# Tuning a minibinder against an Mrr domain protein

The starting design is an 81-residue minibinder that has no well-defined predicted position on its target, a type IV restriction endonuclease Mrr domain-containing protein from a Deltaproteobacteria bacterium. All structures and outcomes here come from computation, not from experiments.

Target: MSEILLYPDVAKWFKIYLQARHSHSVVKVYDSHKTNLSRLLFEKGLYRFFPEYNAFDIKIDITATIKSKRDFDLAFVECKLKPITLKDVGQIVGYSRVARPKYAFIISPEGISGALSSLLLTYGRYDILEYALNRRIRIAKWDIIRKEIDSSSFLPPGEFI

Starting binder: NELREFRRSYAADLLEDILELAAELKKNKGDKSPSNVMTEKTFQKHLKEFRDFVASFSSSSSDDDDDEIDELEAAALAALQ

Predicted complex (target, then binder):
């Protein structure tokens, strides 16, 4: 199964997830896996909020915008078919440090790798998920059947809300 | 100027979302699942927000902007049929 096959269902879930938490905002969710973030921001007329946007040569599987009357935020999801590795976390942390989205998810139907599980659960190293002040990568198992994240799998614990 | 451009962009995004939600609700007519209930709530909230925003925008500027917004509002109302 190709990771691309997850994107429609994940995008639908992500819109519902973000909209519930930002009831006074318009949430748009884009399949951005083939589009540089710089191009997305330009095409959507949002580059004015990111003076450095030309340097955003990164591709996120799914990008969302959260737009209110005054404010604008980004949100990311990276989708994996295989267990999420430390390398995968490093990649999305790097992307998220550049663009500083309000939300950054990495999800997989297979959850996290054994090594990543050891770092997070055994040694409590949730600091490796931090990409901005009070913002950490959110990790969850994707439920292919229910077409939503498994809330009991959420890491770091308590970040689901 | 830039504030006005942002507000137009916001209104356009609201309308696009309203049209998409209307199509979803029409497709899932009679569906009482939690997901569809949330979709309907979001639709009604965005429709109210769009009407309120259009009203506030018209009172402050009444020329070419009003015509474009009127067309967007008409399109949203038509999508409800």
């Amino acid at each position: 199964m190709s990771e691309i096959l997850l994107y429609p269902d994940v995008a639908k879930w992500f819109k519902i997830y973000l909209q519930a938490r930002h009831s006074h905002s318009v949430v748009k969710v884009y399949d951005s896996h083939k589009t540089n973030l710089s191009r997305l921001l330009f095409e959507k007329g949002l580059y004015r909020f990111f003076p450095e946007y030309n340097a955003f040569d990164i591709k996120i599987d799914i990008t969302a915008t959260i737009k209110s009357k005054r404010d604008f935020d980004l949100a990311f999801v990276e989708c994996k078919l295989k267990p999420i590795t430390l390398k995968d976390v490093g990649q999305i942390v790097g992307y998220s440090r550049v663009a500083r989205p309000k939300y950054a998810f990495i999800i997989s139907p297979e959850g996290i790798s054994g090594a990543l599980s050891s770092l997070l659960l055994t040694y409590g190293r949730y600091d490796i998920l931090e990409y901005a002040l009070n913002r950490r990568i959110r990790i969850a198992k994707w439920d292919i059947i229910r077409k939503e994240i498994d809330s009991s799998s959420f890491l770091p614990p308590g970040e689901f809300i | 100027n830039e504030l006005r451009e942002f507000r137009r962009s916001y209104a356009a995004d609201l309308l696009e979302d309203i049209l998409e939600l209307a199509a979803e609700l029409k497709k899932n007519k009679g569906d009482k699942s939690p997901s569809n209930v949330m979709t309907e709530k979001t639709f009604q909230k965005h429709l109210k927000e769009f009407r309120d925003f259009v009203a506030s925008f018209s009172s402050s500027s009444s020329d070419d902007d009003d015509d474009e917004i009127d067309e967007l509002e008409a399109a949203a109302l038509a999508a409800l049929q």

Each step changes the running best and is compared with it. Residues belong to the binder unless marked as the target's.

## 1. Positions 10 and 49

Problem: What do Y10->F in helix 1 and E49->G in helix 2 do?

Solution: The ranking holds about level, so neither is kept. The variant does settle into a pose, with F10 against target V26, K67, S68 and K69, while G49 makes no lasting contact.

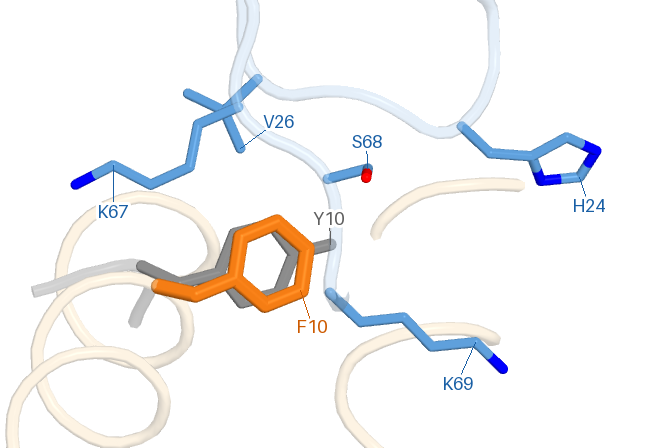
Y10->F near target V26 and K67 to K69, with the old side chain gray, the new one orange and target residues blue. Only one of the repeated predictions is pictured each time, with dashes for its possible hydrogen bonds; only those that persist from model to model count as bonds in the text.

## 2. Positions 9 and 49

Problem: How do two aromatics, S9->Y in helix 1 and E49->W, fare?

Solution: The design ranks worse. Neither version docks convincingly, so contacts cannot explain the loss.

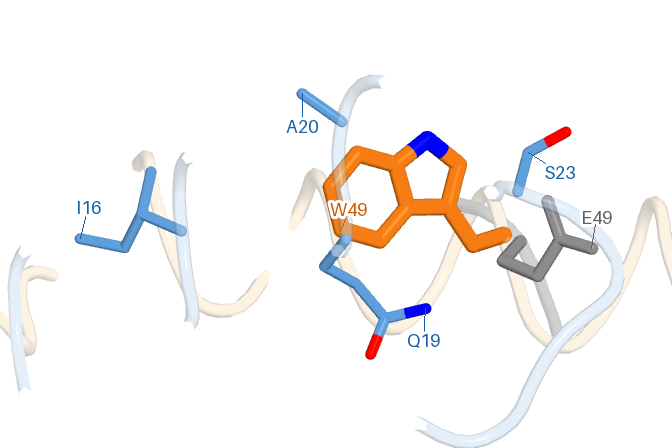
E49->W near target I16, Q19, A20 and S23, with the old binder overlaid on the new pose.

## 3. Position 38

Problem: What comes of M38->L in helix 2?

Solution: Predicted affinity increases, and this becomes the running best. The binder now has a defined pose, with L38 resting on target I16 and A20. Leucine, less flexible than methionine, may fit this nonpolar patch on a target helix more neatly.

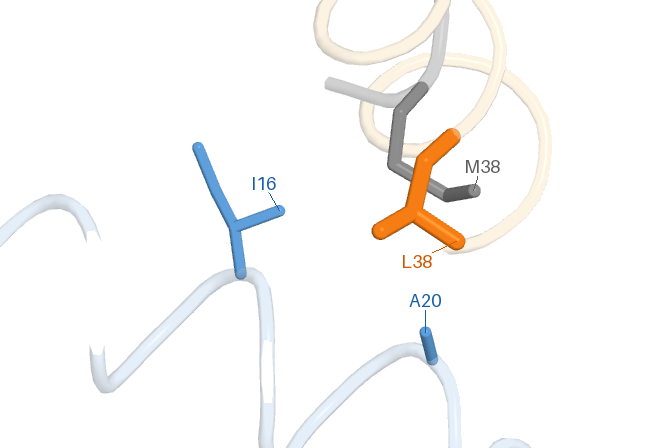
M38->L beside target I16 and A20.

## 4. Position 10

Problem: What does Y10->F do alone?

Solution: Predicted binding is essentially unchanged, and Y10 stays. Either ring lies along target K67, S68 and K69, so the hydroxyl seems dispensable. D13 picks up contact with target V26, to no evident benefit.

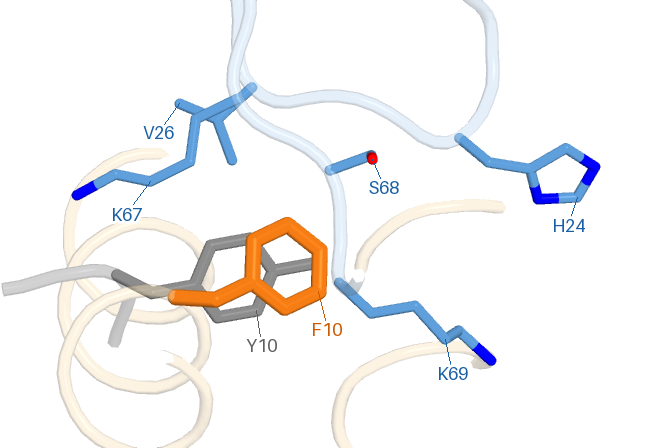
Y10->F beside target V26 and K67 to K69.

## 5. Positions 5 and 10

Problem: What about E5->D and Y10->K, both in helix 1?

Solution: Predicted affinity decreases sharply, and the pose becomes uncertain. E5 only grazed target R48, whereas Y10 lay against target K67 to K69. Replacing that ring with a positive charge beside lysines is the likelier cause.

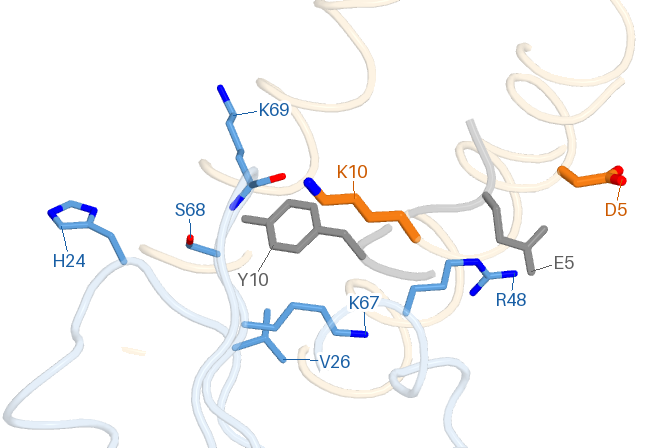
Y10->K and E5->D overlaid on the earlier pose, near target R48 and K67 to K69.

## 6. Positions 6 and 49

Problem: How does F6->I in helix 1 combine with E49->N?

Solution: The pair ranks worse, with no reliable placement. F6 had nestled against target F49, K67, K69 and R70, and E49 had formed a salt bridge with target K69. Losing either the ring or the charge could be responsible.

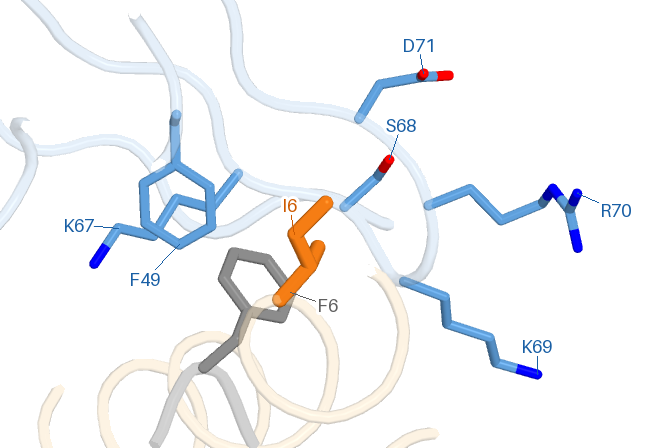
F6->I beside target F49, K67, K69 and R70.

## 7. Positions 6 and 14

Problem: What follows from F6->E and L14->I in helix 1?

Solution: Predicted binding is much weaker, and docking is unresolved. Glutamate might seem suited to the target's lysines, but their long carbon chains, like target F49, probably favor a ring. Isoleucine may also disturb L14's fit against target V26.

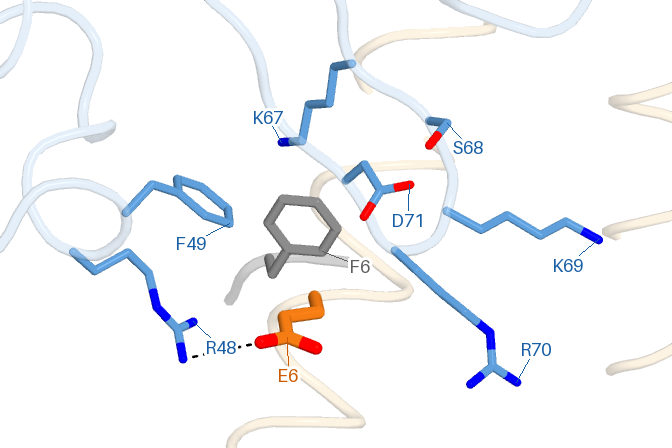
F6->E beside target F49, K67, K69 and R70.

## 8. Positions 14 and 38

Problem: What happens with L14->Q and L38->E?

Solution: The design ranks far worse and loses its defined pose. L14 touched target V26, and L38 touched target I16 and A20. Polar groups are costly to bury against such nonpolar partners, so both changes are suspects.

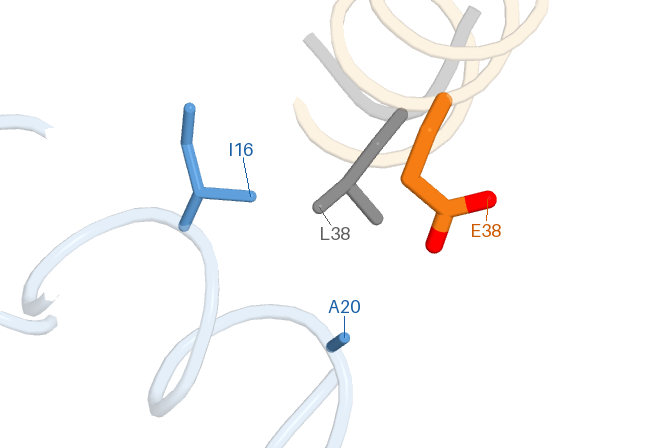
L38->E overlaid on the earlier pose, near target I16 and A20.

## 9. Position 13

Problem: What is the effect of D13->G in helix 1?

Solution: Predicted affinity decreases steeply, leaving no trustworthy pose. Glycine cannot make D13's salt bridge with target K67, and its flexibility may also loosen the helix.

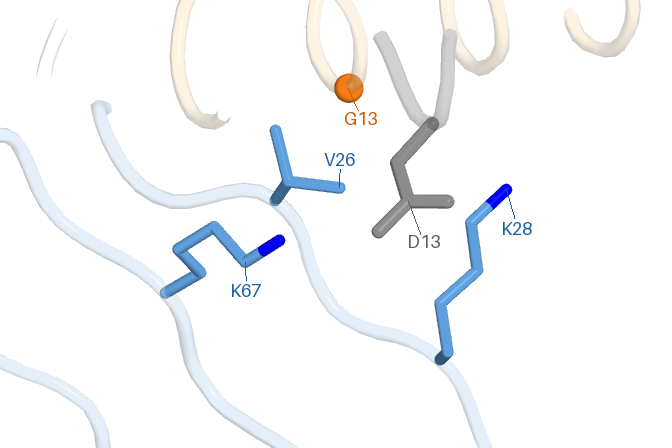
D13->G near target V26, K28 and K67.

## 10. Positions 10 and 38

Problem: How do Y10->F and L38->V fare together?

Solution: Predicted binding is stronger, and both carry forward. F10 adds target V26 to the ring's partners, while V38 keeps target I16 and A20 and adds Q19. Elsewhere, D13 meets target V26, K45 meets target H24, and H46 hydrogen-bonds to the backbone of target S23.

Since Y10->F alone was neutral, the shorter valine may let the binder sit closer, perhaps with help from F10.

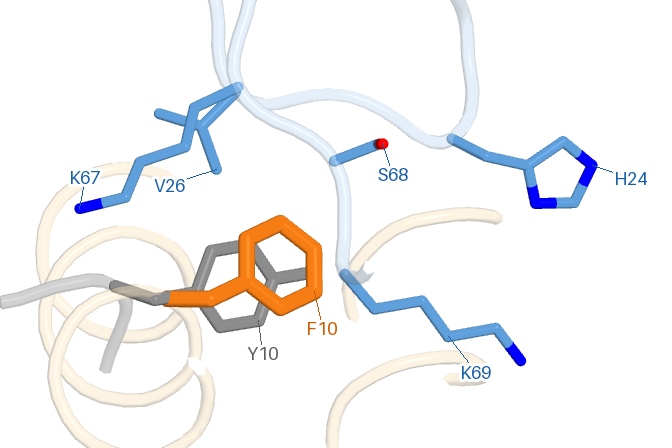
Y10->F beside target H24, V26 and K67 to K69.

## 11. Positions 10 and 46

Problem: What do F10->H and H46->Y in helix 2 bring?

Solution: The variant ranks far worse, without a convincing pose. Histidine is smaller and more polar than the ring that covered target V26 and K67 to K69. Tyrosine, meanwhile, may be too long to reproduce H46's hydrogen bonds to the backbone of target S23 and S25.

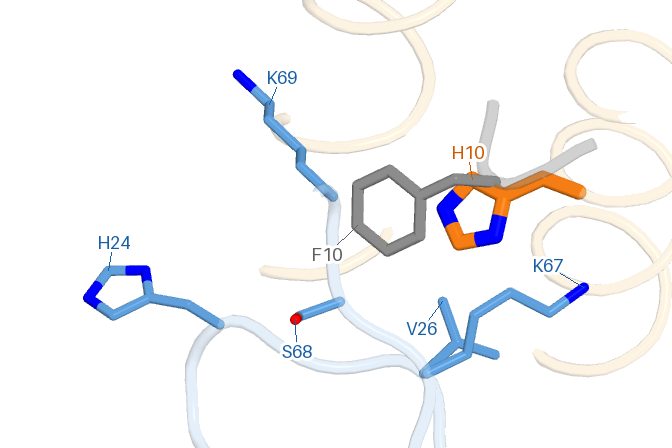
F10->H beside target V26 and K67 to K69.

## 12. Positions 6 and 45

Problem: Where do F6->R and K45->Y in helix 2 lead?

Solution: Predicted binding is far weaker, and placement is uncertain. Target K67, K69 and R70, which surrounded F6, would plausibly repel arginine. Tyrosine could also crowd target S23 and H24, where K45 rested.

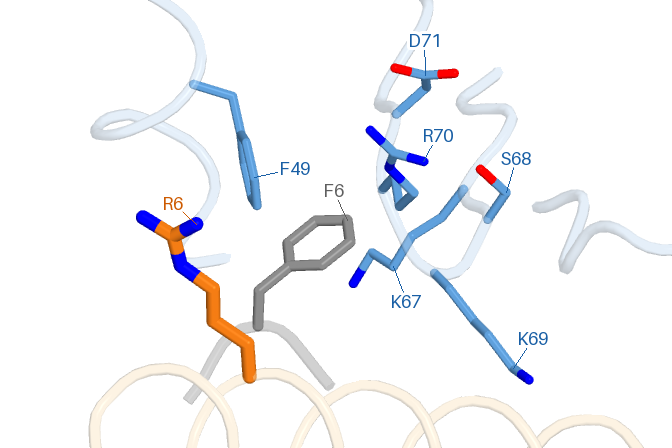
F6->R beside target F49, K67, K69 and R70.

## 13. Positions 13 and 17

Problem: What about D13->R with D17->S in helix 1?

Solution: A large decrease in predicted affinity follows, with no settled pose. Both aspartates touched target V26, with D13 bridging to target K67 and D17 to target K15. The changes remove those charge pairs and probably introduce repulsion.

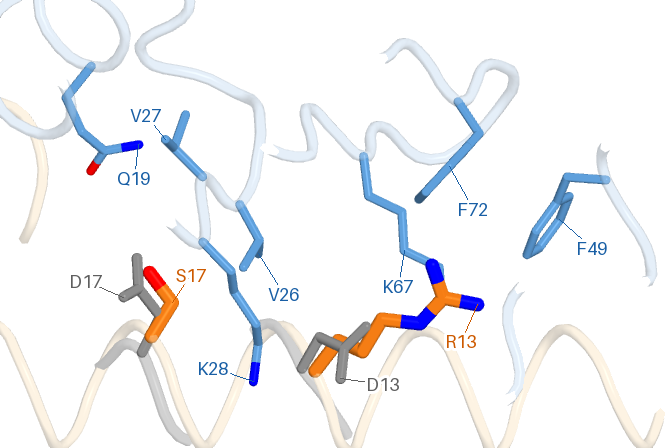
D13->R and D17->S overlaid on the earlier pose, near target V26, K28 and K67.

## 14. Positions 16 and 38

Problem: How does the binder take E16->R in helix 1 with V38->L?

Solution: It ranks worse. E16 formed a salt bridge with target K28, which R16 merely brushes. L38 retains target I16 and A20 but loses Q19, and H46's bond to the backbone of target S23 disappears. Both charge and fit may contribute.

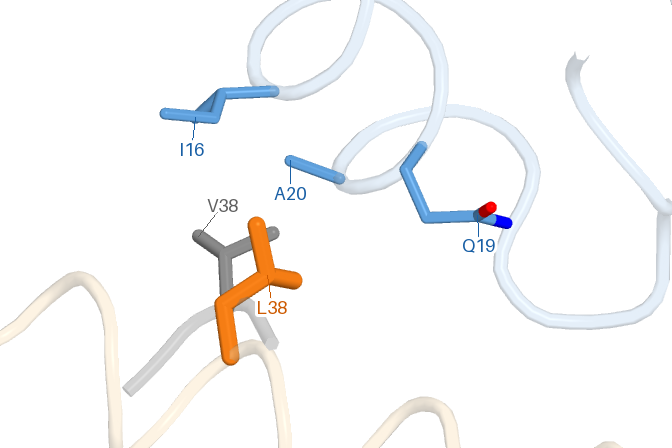
V38->L beside target I16, Q19 and A20.

## 15. Position 52

Problem: What does D52->S in helix 2 do?

Solution: Predicted affinity hardly moves, and D52 stays. Neither side chain engages the target consistently, which likely explains the indifference.

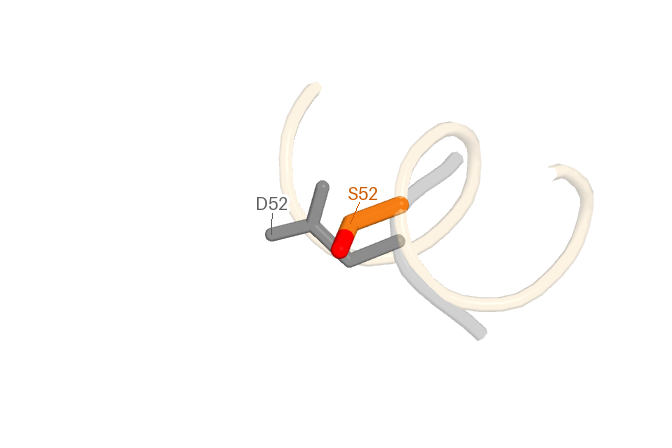
D52->S, with no target residue close enough to draw.

## 16. Positions 6 and 38

Problem: What results from F6->Q and V38->T?

Solution: Predicted binding is weaker. Q6 holds none of the ring's contacts with target F49, K67, K69 and R70, and F10 slips off target K67. T38, similar to valine in shape but more polar, keeps target I16 and A20 while losing Q19. Either change could account for the decline.

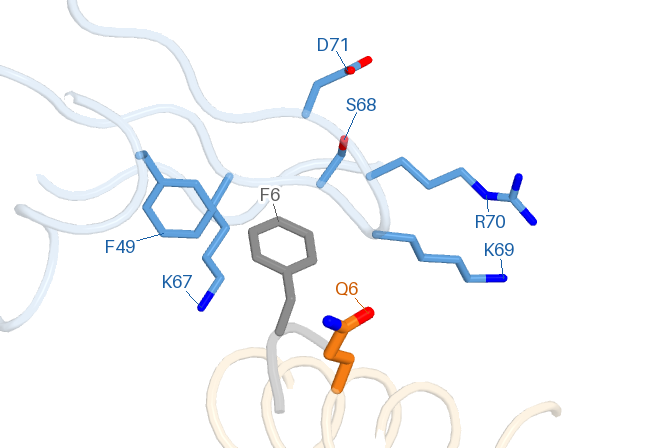
F6->Q near target F49, K67, K69 and R70.

## 17. Position 17

Problem: How does D17->K fare alone?

Solution: It ranks far worse, and the pose is no longer dependable. D17 lay against target V26 and paired with target K15, so the reversed charge probably turns attraction into repulsion.

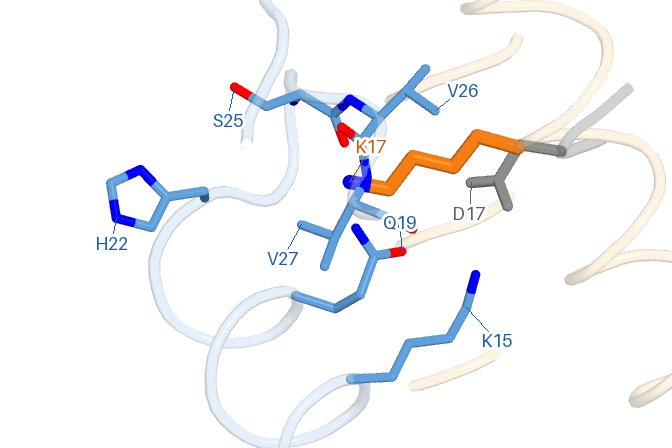
D17->K overlaid on the earlier pose, near target K15, Q19 and V26.

## 18. Positions 45 and 56

Problem: What do K45->N and S56->D in helix 2 do?

Solution: Predicted affinity increases greatly, and both are kept. N45 preserves the contacts with target S23 and H24 and adds a hydrogen bond to that serine, while H46 now also leans on target H24 and S25.

Position 56 has no stable contact before or after. That points toward N45, but both changes make the binder more negative, which may suit this lysine-rich site, and neither was tried alone.

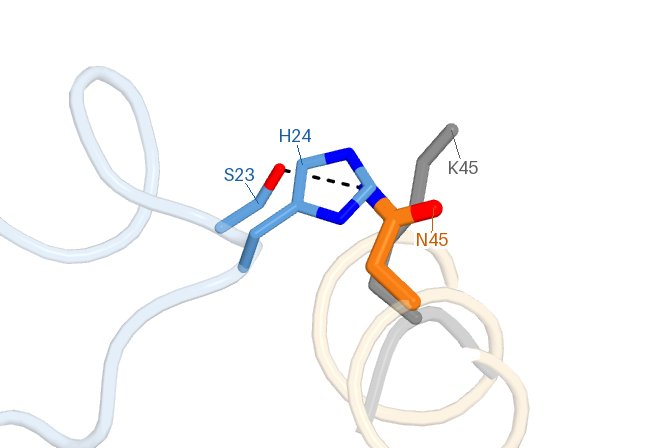
K45->N beside target S23 and H24.

## What this target wants

The best design overall comes from step 18 and carries Y10->F, M38->V, K45->N and S56->D. It ranks far better than the start and has a confidently predicted interface.

Final binder: NELREFRRSFAADLLEDILELAAELKKNKGDKSPSNVVTEKTFQNHLKEFRDFVADFSSSSSDDDDDEIDELEAAALAALQ

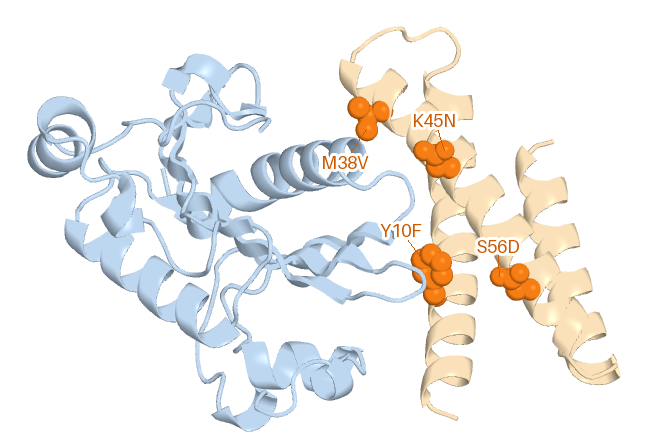
The final complex, with the target pale blue, the binder pale orange and side chains that differ from the start as orange spheres.

On helix 1, the predictions favor aromatic rings: F6 against target F49, K67, K69 and R70, and F10 against target V26 and K67 to K69. L14 adds nonpolar contact with target V26, and S9 hydrogen-bonds to target K67. Acidic side chains complement the lysines, with D13 pairing with target K67 and E16 with target K28. D17 is also worth keeping, although in the final model it rests on target V26 without its earlier salt bridge.

On helix 2, they favor a compact nonpolar residue at 38, facing target I16, Q19 and A20, flanked by S35 and T42. Hydrogen-bonding side chains suit the target's S23 to S25 loop, here N45, H46 and E49.

The predictions argue against glycine at 13 and positive charge at 17. Changes tried only in pairs also caution against positive charge at 6, 10, 13 or 16, losing the ring at 6, polar residues at 10, 14 or 38, and tyrosine at 45 or 46.